Designing a minibinder against a bacterial cupin

The target is a quercetin dioxygenase-like cupin family protein from bacteria.

Target sequence: MEAHNYDWQSVPREQVNETFVRQLITGGGVMLARLELKVGCVVPVHSHHNEQVSTVLSGRIKFFLGERELILGPGETLVIPPHVSHGAEVLEDFVGFDIFNPPREDWINGSDAYLRK

Starting binder sequence: PWYEAPLRELARRLRAGPKRTEAEQNNLVAEFRDALLTPEMEAALKANPSFNLRLQTRFHDRLVARLREEDPEEALRLSAEDYMREYDAWARR

Structure prediction before any mutation:
Amino acid sequence: MEAHNYDWQSVPREQVNETFVRQLITGGGVMLARLELKVGCVVPVHSHHNEQVSTVLSGRIKFFLGERELILGPGETLVIPPHVSHGAEVLEDFVGFDIFNPPREDWINGSDAYLRK
Amino acid sequence: PWYEAPLRELARRLRAGPKRTEAEQNNLVAEFRDALLTPEMEAALKANPSFNLRLQTRFHDRLVARLREEDPEEALRLSAEDYMREYDAWARR
């Protein structure tokens, strides 16, 4: 296995729905997703075994985590443990990253229908 | 209620398949939640995304927990009743 470098401009962009674009770089144990979410984007509540780290480069996003709600802005990061249900509402046009360990297989194989409305 | 037919269909599917992947579970929860929505409810929740996501969170967690412990039809029914009660209470305010 060799180290590989990437340029986000060369990574395929997937239009998941009208307000949700993602680009995926997947290693052996980690997936790094770059997300562009327009204001008003709603990520429906879901859960998964993957640990998730979400970090904001620009914009504002509100996470719903069980009984907690919190708003993240630029430079802020959230760690979502495995199996914790979560959803989100984008409050200002958002660019950020999600990191998943292990990689999200439903994003790789396209079985994530709940996101594609 | 209008969601009775989709409730029974999903219960049948749940009984036929003993184990779901996480993706299948997320999709099933979203599918059933969508079946609960009248056009009026859908418009109201779309206009109020924070309430919508709070309602979705409770629905998801309750339904997932109940599917571990109860008959699928009962799990779906109890979760739909909770969802409707909470929506109706909010809509009346």

All structures and effects on binding here come from a structure prediction model, so they are presumably sensible estimates but are not measurements.

How does the binder edit R33->P compare with the starting design, which serves as the reference?

Prediction: Predicted affinity decreases. Binder R33, in helix 2, only grazes target P44, and proline makes no steady contact. A few contacts appear elsewhere, but binder Q56 and H60 lose their hydrogen bonds to target V45 and S47. Proline cannot donate a backbone hydrogen bond, so it may distort the helix and shift the interface.

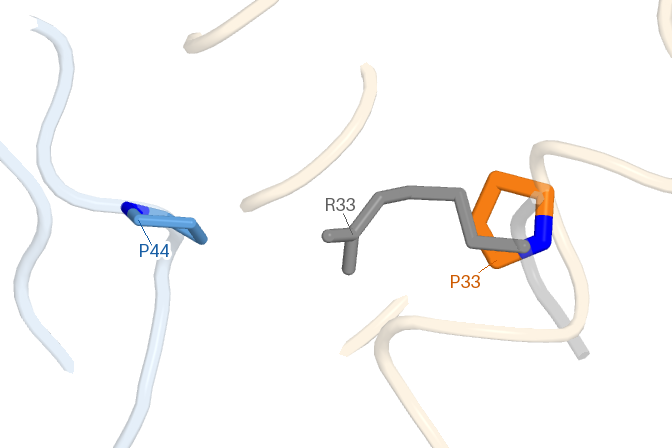
Binder edit R33->P beside target P44, with the old side chain gray, the new one orange and target residues blue. These views use one predicted model apiece and draw its polar contacts as dashes; the text follows the consensus of the predictions, so the two can differ.

What happens with D34->E + D61->E?

Prediction: Predicted binding is weaker. In binder helix 2, E34 keeps the salt bridge to target K117 but loses the packing against it. In helix 4, E61 gives up the hydrogen bond to target S85 and merely brushes G66 and S85. The charges are unchanged, so the added length is the likely problem, though neither edit can be singled out.

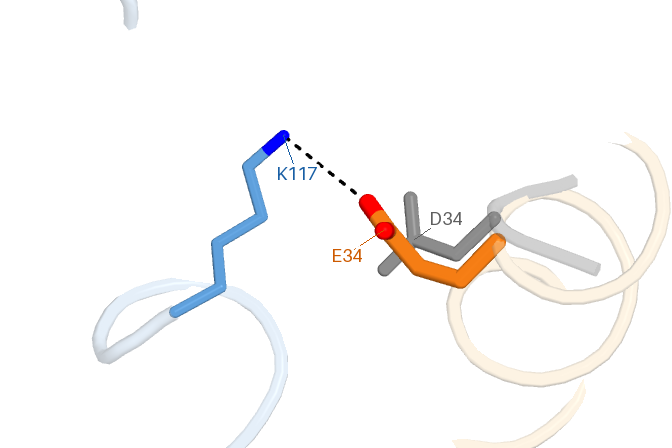
Binder edit D34->E beside target K117.

How does the binder fare with R54->M + D61->L?

Prediction: This variant is less likely to bind, by the model. Binder R54, in helix 4, lies against target F64 and forms a salt bridge with E69. Methionine does neither, and binder L61 cannot hydrogen-bond to target S85. Binder S50 also loses its bond to target K62, while binder E22 shifts from target H49 toward S47 and H83. Removing the positive charge near target K62 apparently fails to offset the combined losses.

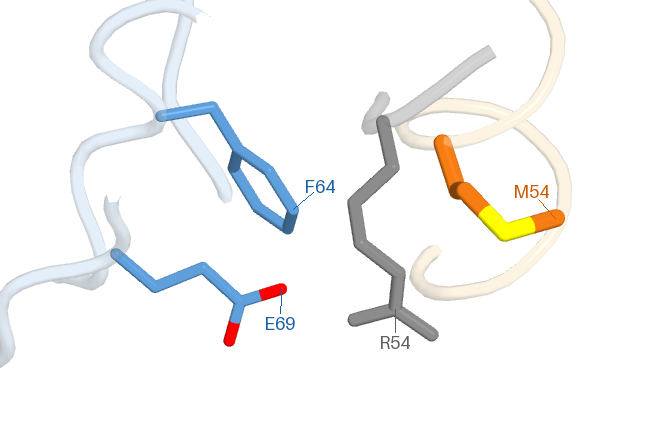
Binder edit R54->M with target F64 and E69.

What does Q56->R do?

Prediction: Predicted affinity decreases sharply. Binder Q56, in helix 4, rests against target V45 and hydrogen-bonds to its backbone. With arginine, the model cannot place the binder reliably, so there are no new contacts to interpret. The longer, charged side chain may not fit where glutamine does.

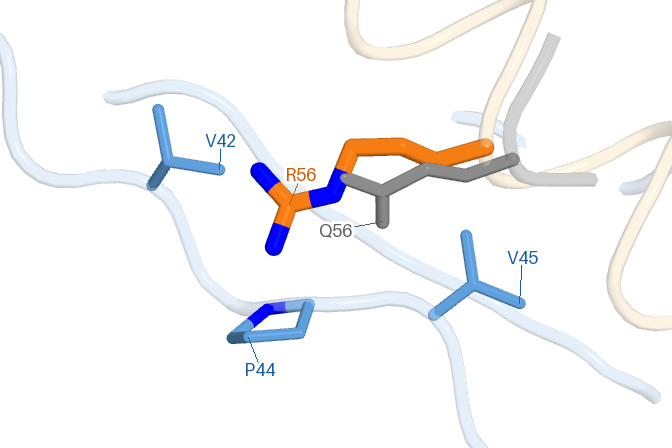
Binder edit Q56->R with target V42, P44 and V45.

What is the effect of L7->I?

Prediction: Predicted affinity increases, and this variant becomes the reference. Position 7 lies in binder helix 1, where neither leucine nor isoleucine has a steady contact with the target. The contacts do not explain the gain.

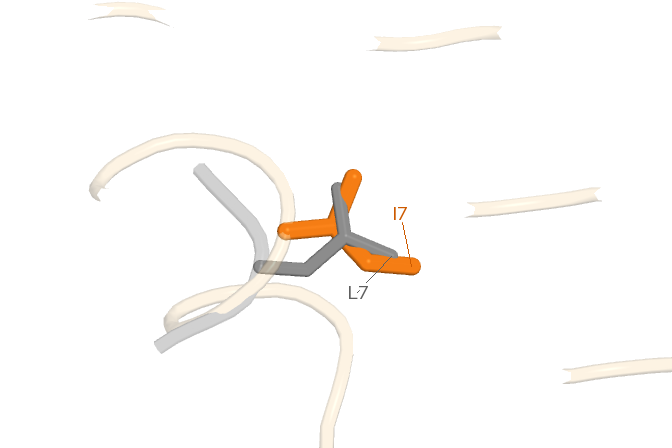
Binder edit L7->I, with no target residue near enough to draw.

How does R33->M + H60->Y compare with the reference?

Prediction: Predicted binding is stronger, and both edits join L7->I in the reference. Binder H60 lies against target V45 and H46 and hydrogen-bonds to S47. Tyrosine keeps these contacts, adding packing against target S47 and S85 and a hydrogen bond to the S47 backbone. Binder M33 loses arginine's faint contact with target P44. Elsewhere, binder L53 gains target G87, and binder S50 leaves target F64. Tyrosine's larger ring and hydroxyl offer a plausible explanation, but the two edits are not tested separately.

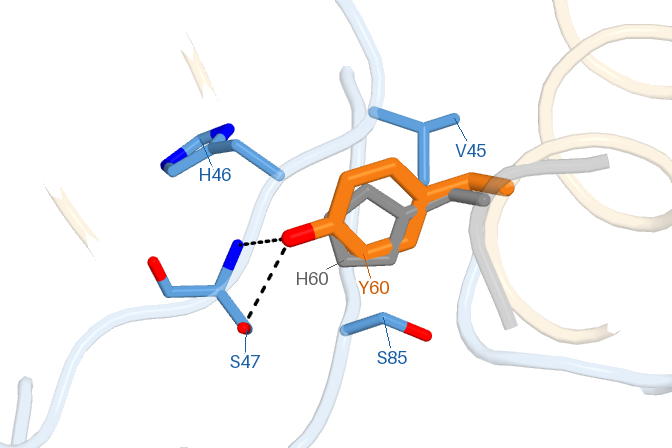
Binder edit H60->Y with target V45, H46, S47 and S85.

What follows from N27->F + Q56->M?

Prediction: The pair is expected to reduce affinity greatly. Binder N27, in helix 2, hydrogen-bonds to the backbone of target S111, A113 and Y114, whereas phenylalanine only leans on A113. Binder M56 likewise stays against target V45 without the backbone bond. Binder A23 and A30 also come away from target D106 and Y114. Both edits remove an amide, probably leaving target backbone groups without partners.

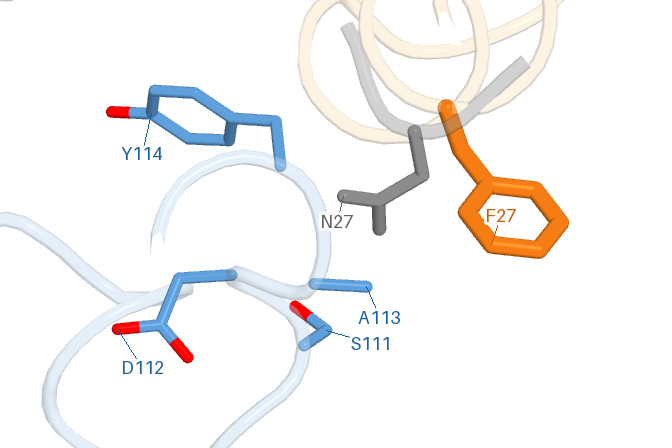
Binder edit N27->F with target S111, D112, A113 and Y114.

What happens with Q25->M?

Prediction: Predicted affinity decreases. Binder Q25, in helix 2, has only a glancing contact with target S47, and methionine has no steady one. So small a change in contacts leaves the result unexplained.

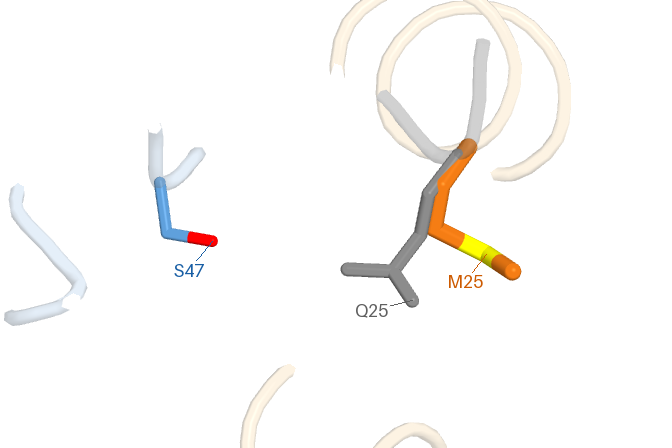
Binder edit Q25->M beside target S47.

How does the binder fare with N27->H + T57->H?

Prediction: By the model, it is much less likely to bind. Binder H27 still touches target A113 but makes none of asparagine's backbone hydrogen bonds. In helix 4, binder T57 touches only target G66, while H57 also reaches V45, L65 and S85 and hydrogen-bonds to S85 and the G66 backbone. Binder L53 loses target G87. The losses at position 27 may outweigh the new contacts, although H57 could carry a cost of its own.

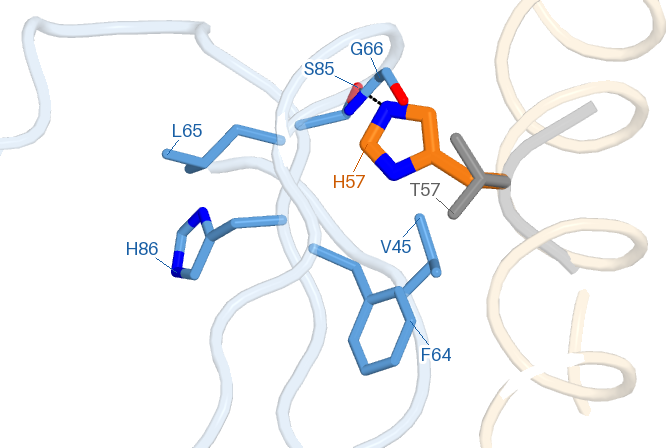
Binder edit T57->H with target V45, F64, L65, G66, S85 and H86.

What does N27->W do?

Prediction: Predicted binding is far weaker. Tryptophan keeps contact with target A113 but forfeits the bonds to the backbone of S111, A113 and Y114, and binder A23 loses target D106. This single edit shows that position 27 matters by itself. A compact amide can both donate and accept hydrogen bonds, and a bulky ring seems a poor substitute against this stretch of backbone.

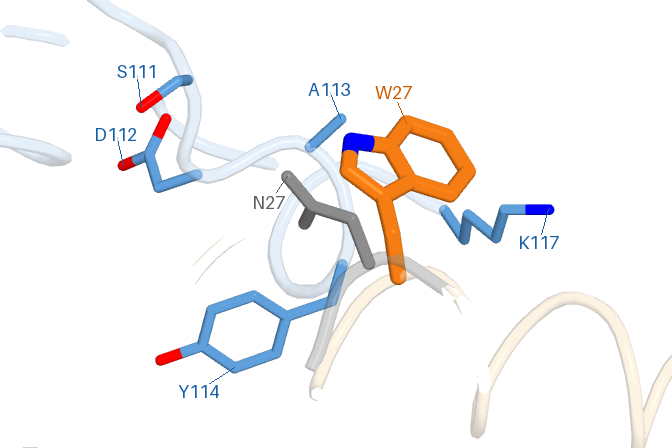
Binder edit N27->W with target S111, D112, A113, Y114 and K117.

What is the effect of A23->G + Y60->I?

Prediction: There is a large decrease in predicted affinity. Glycine removes the methyl group that binder A23, in helix 2, sets against target D106. Binder I60 retains only target V45, losing H46, S85 and all the contacts with S47, and binder L53 loses target G87. Glycine may also loosen the helix, so either edit could contribute.

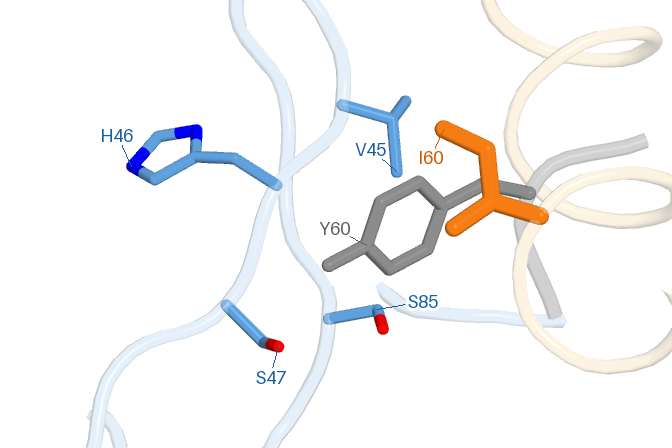
Binder edit Y60->I with target V45, H46, S47 and S85.

How does Y60->L compare with the reference?

Prediction: Predicted binding is much weaker. Like isoleucine, leucine reaches only target V45 and makes no hydrogen bonds to S47, and binder L53 again loses target G87. Here binder A23 is intact, so replacing the tyrosine is enough to cause a large loss. The site appears to want a ring with a polar group, which both histidine and tyrosine supply.

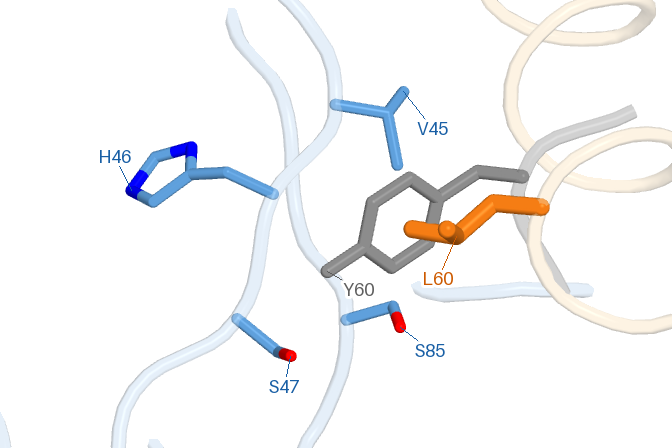
Binder edit Y60->L with target V45, H46, S47 and S85.

What happens with T57->M?

Prediction: The edit is expected to enhance affinity, and it is carried into the reference. Where threonine meets only target G66, methionine also lies against V45, F64, L65 and H86. Its flexible, nonpolar side chain probably fills a largely hydrophobic patch that threonine is too short to cover, and no other contacts are lost.

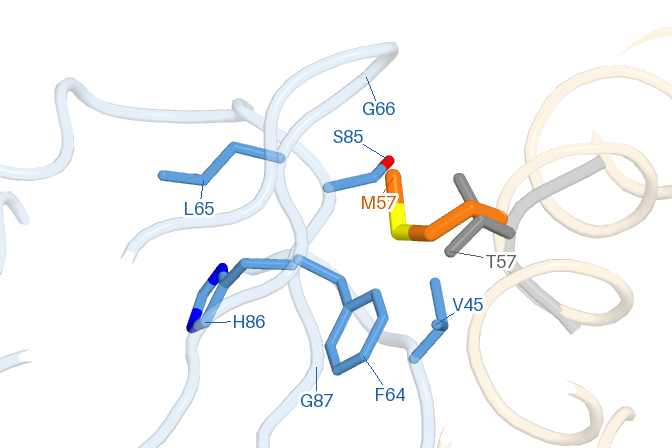
Binder edit T57->M with target V45, F64, L65, G66, S85, H86 and G87.

What follows from N27->L?

Prediction: Predicted affinity decreases. Leucine only skims target A113, asparagine's backbone hydrogen bonds disappear, and binder A23 loses target D106. Leucine is close to asparagine in size and shape, which suggests that this position needs the polar amide as well as a compact side chain.

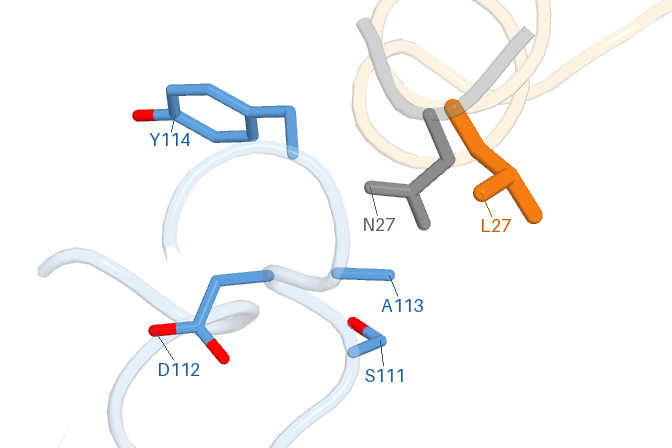
Binder edit N27->L with target S111, D112, A113 and Y114.

What does M57->W do?

Prediction: The model finds this variant far less likely to bind. Tryptophan keeps target V45, L65 and G66 and adds S85 and a hydrogen bond to the G66 backbone, but it loses F64 and H86. Binder S50 regains target F64, while binder L53 loses target G87. The rigid ring may be unable to follow the surface as methionine does, and the new hydrogen bond does not appear to compensate.

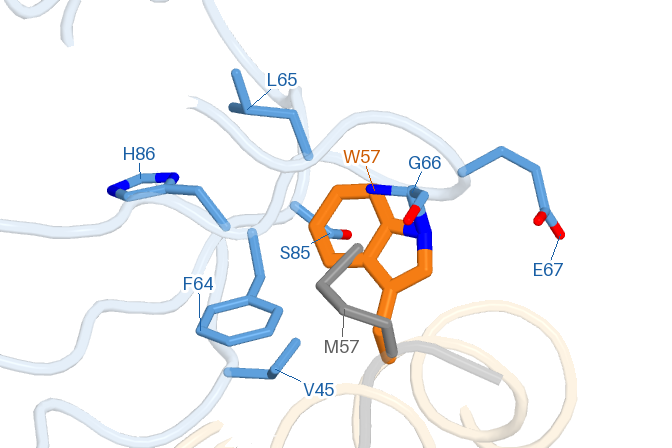
Binder edit M57->W with target V45, F64, L65, G66, E67, S85 and H86.

How does the binder fare with S50->N?

Prediction: Predicted binding is weaker. Binder S50, in helix 4, hydrogen-bonds to target K62 and E89. Asparagine keeps the K62 bond and settles against target F64, but loses the bond to E89. Serine's small hydroxyl seems better placed to bridge these oppositely charged residues.

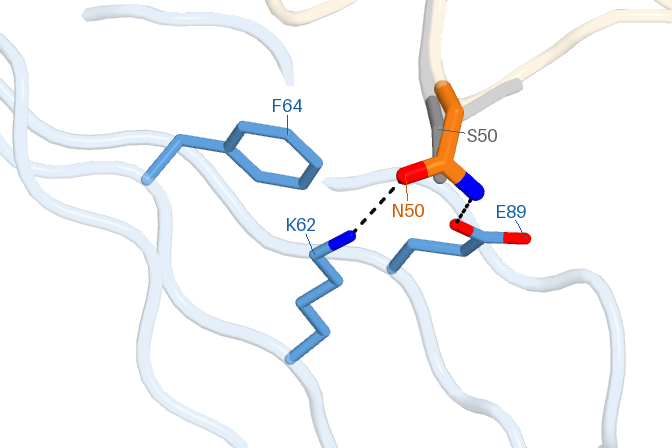
Binder edit S50->N with target K62, F64 and E89.

What is the effect of Q56->S?

Prediction: This edit is expected to reduce affinity. Serine hardly reaches target V45, losing glutamine's packing and its backbone hydrogen bond. Taken with the arginine and methionine variants, this suggests that binder position 56 needs a neutral hydrogen-bonding group at glutamine's length.

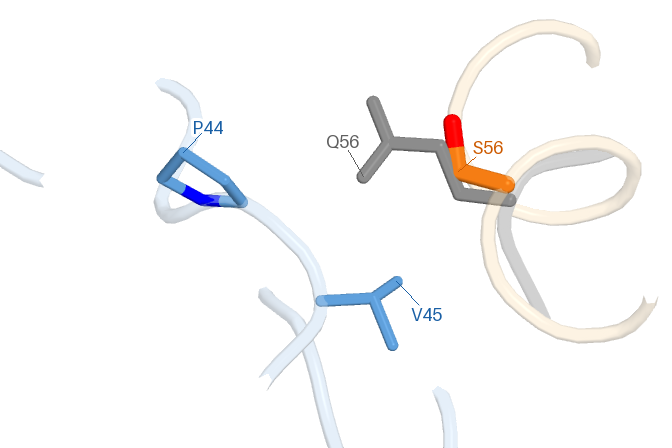
Binder edit Q56->S with target P44 and V45.

What happens with A23->L + N26->D?

Prediction: Predicted affinity decreases steeply. In the reference, binder A23 sits against target D106, and binder N26, also in helix 2, contacts target H46 and Y114 and hydrogen-bonds to the S47 backbone. The variant's placement is too uncertain to give contacts. Leucine may crowd the target, and aspartate replaces a hydrogen-bond donor with a negative charge, but the two effects cannot be separated.

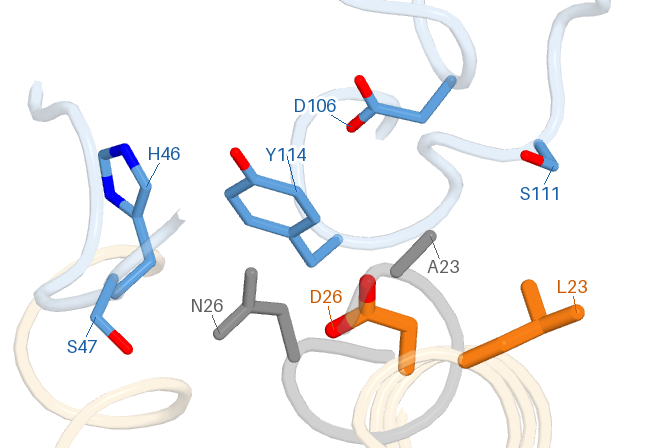
Binder edits A23->L + N26->D, laid onto the reference's pose, with target H46, S47, D106, S111 and Y114.

The best design overall carries L7->I + R33->M + T57->M + H60->Y. Its predicted binding is far stronger than that of the starting design, and its interface is modelled with confidence.

Final binder sequence: PWYEAPIRELARRLRAGPKRTEAEQNNLVAEFMDALLTPEMEAALKANPSFNLRLQMRFYDRLVARLREEDPEEALRLSAEDYMREYDAWARR

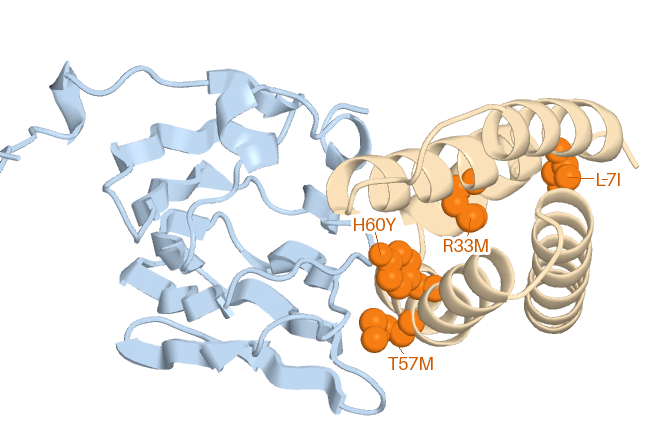
The whole final complex, with the target pale blue, the binder pale orange and the side chains that differ from the start as orange spheres.

The predictions favor a binder that holds this target with helices 2 and 4 and offers neutral amides to its backbone. Binder N27 bonds to target S111, A113 and Y114, binder Q56 to target V45, and binder N26 to target S47. Single edits support keeping N27 and Q56, while the evidence for N26 and the small A23 comes only from paired edits.

Along helix 4, the favored packing comes from a flexible, nonpolar methionine at binder position 57 and a hydrogen-bonding aromatic ring at 60, where the best design has tyrosine. Binder L53, never varied, covers target V42, F64 and G87 to E89. Around this core, the predictions favor keeping the polar links from binder S50 to target K62 and E89 and, on paired evidence, from binder R54 to target E69 and binder D61 to target S85. Away from the interface, they prefer isoleucine to leucine at binder position 7.

The predictions argue against proline at binder position 33, rings or leucine at 27, arginine or serine at 56, tryptophan at 57 and aliphatic side chains at 60. Overall, they favor adding packing while keeping the existing hydrogen bonds intact.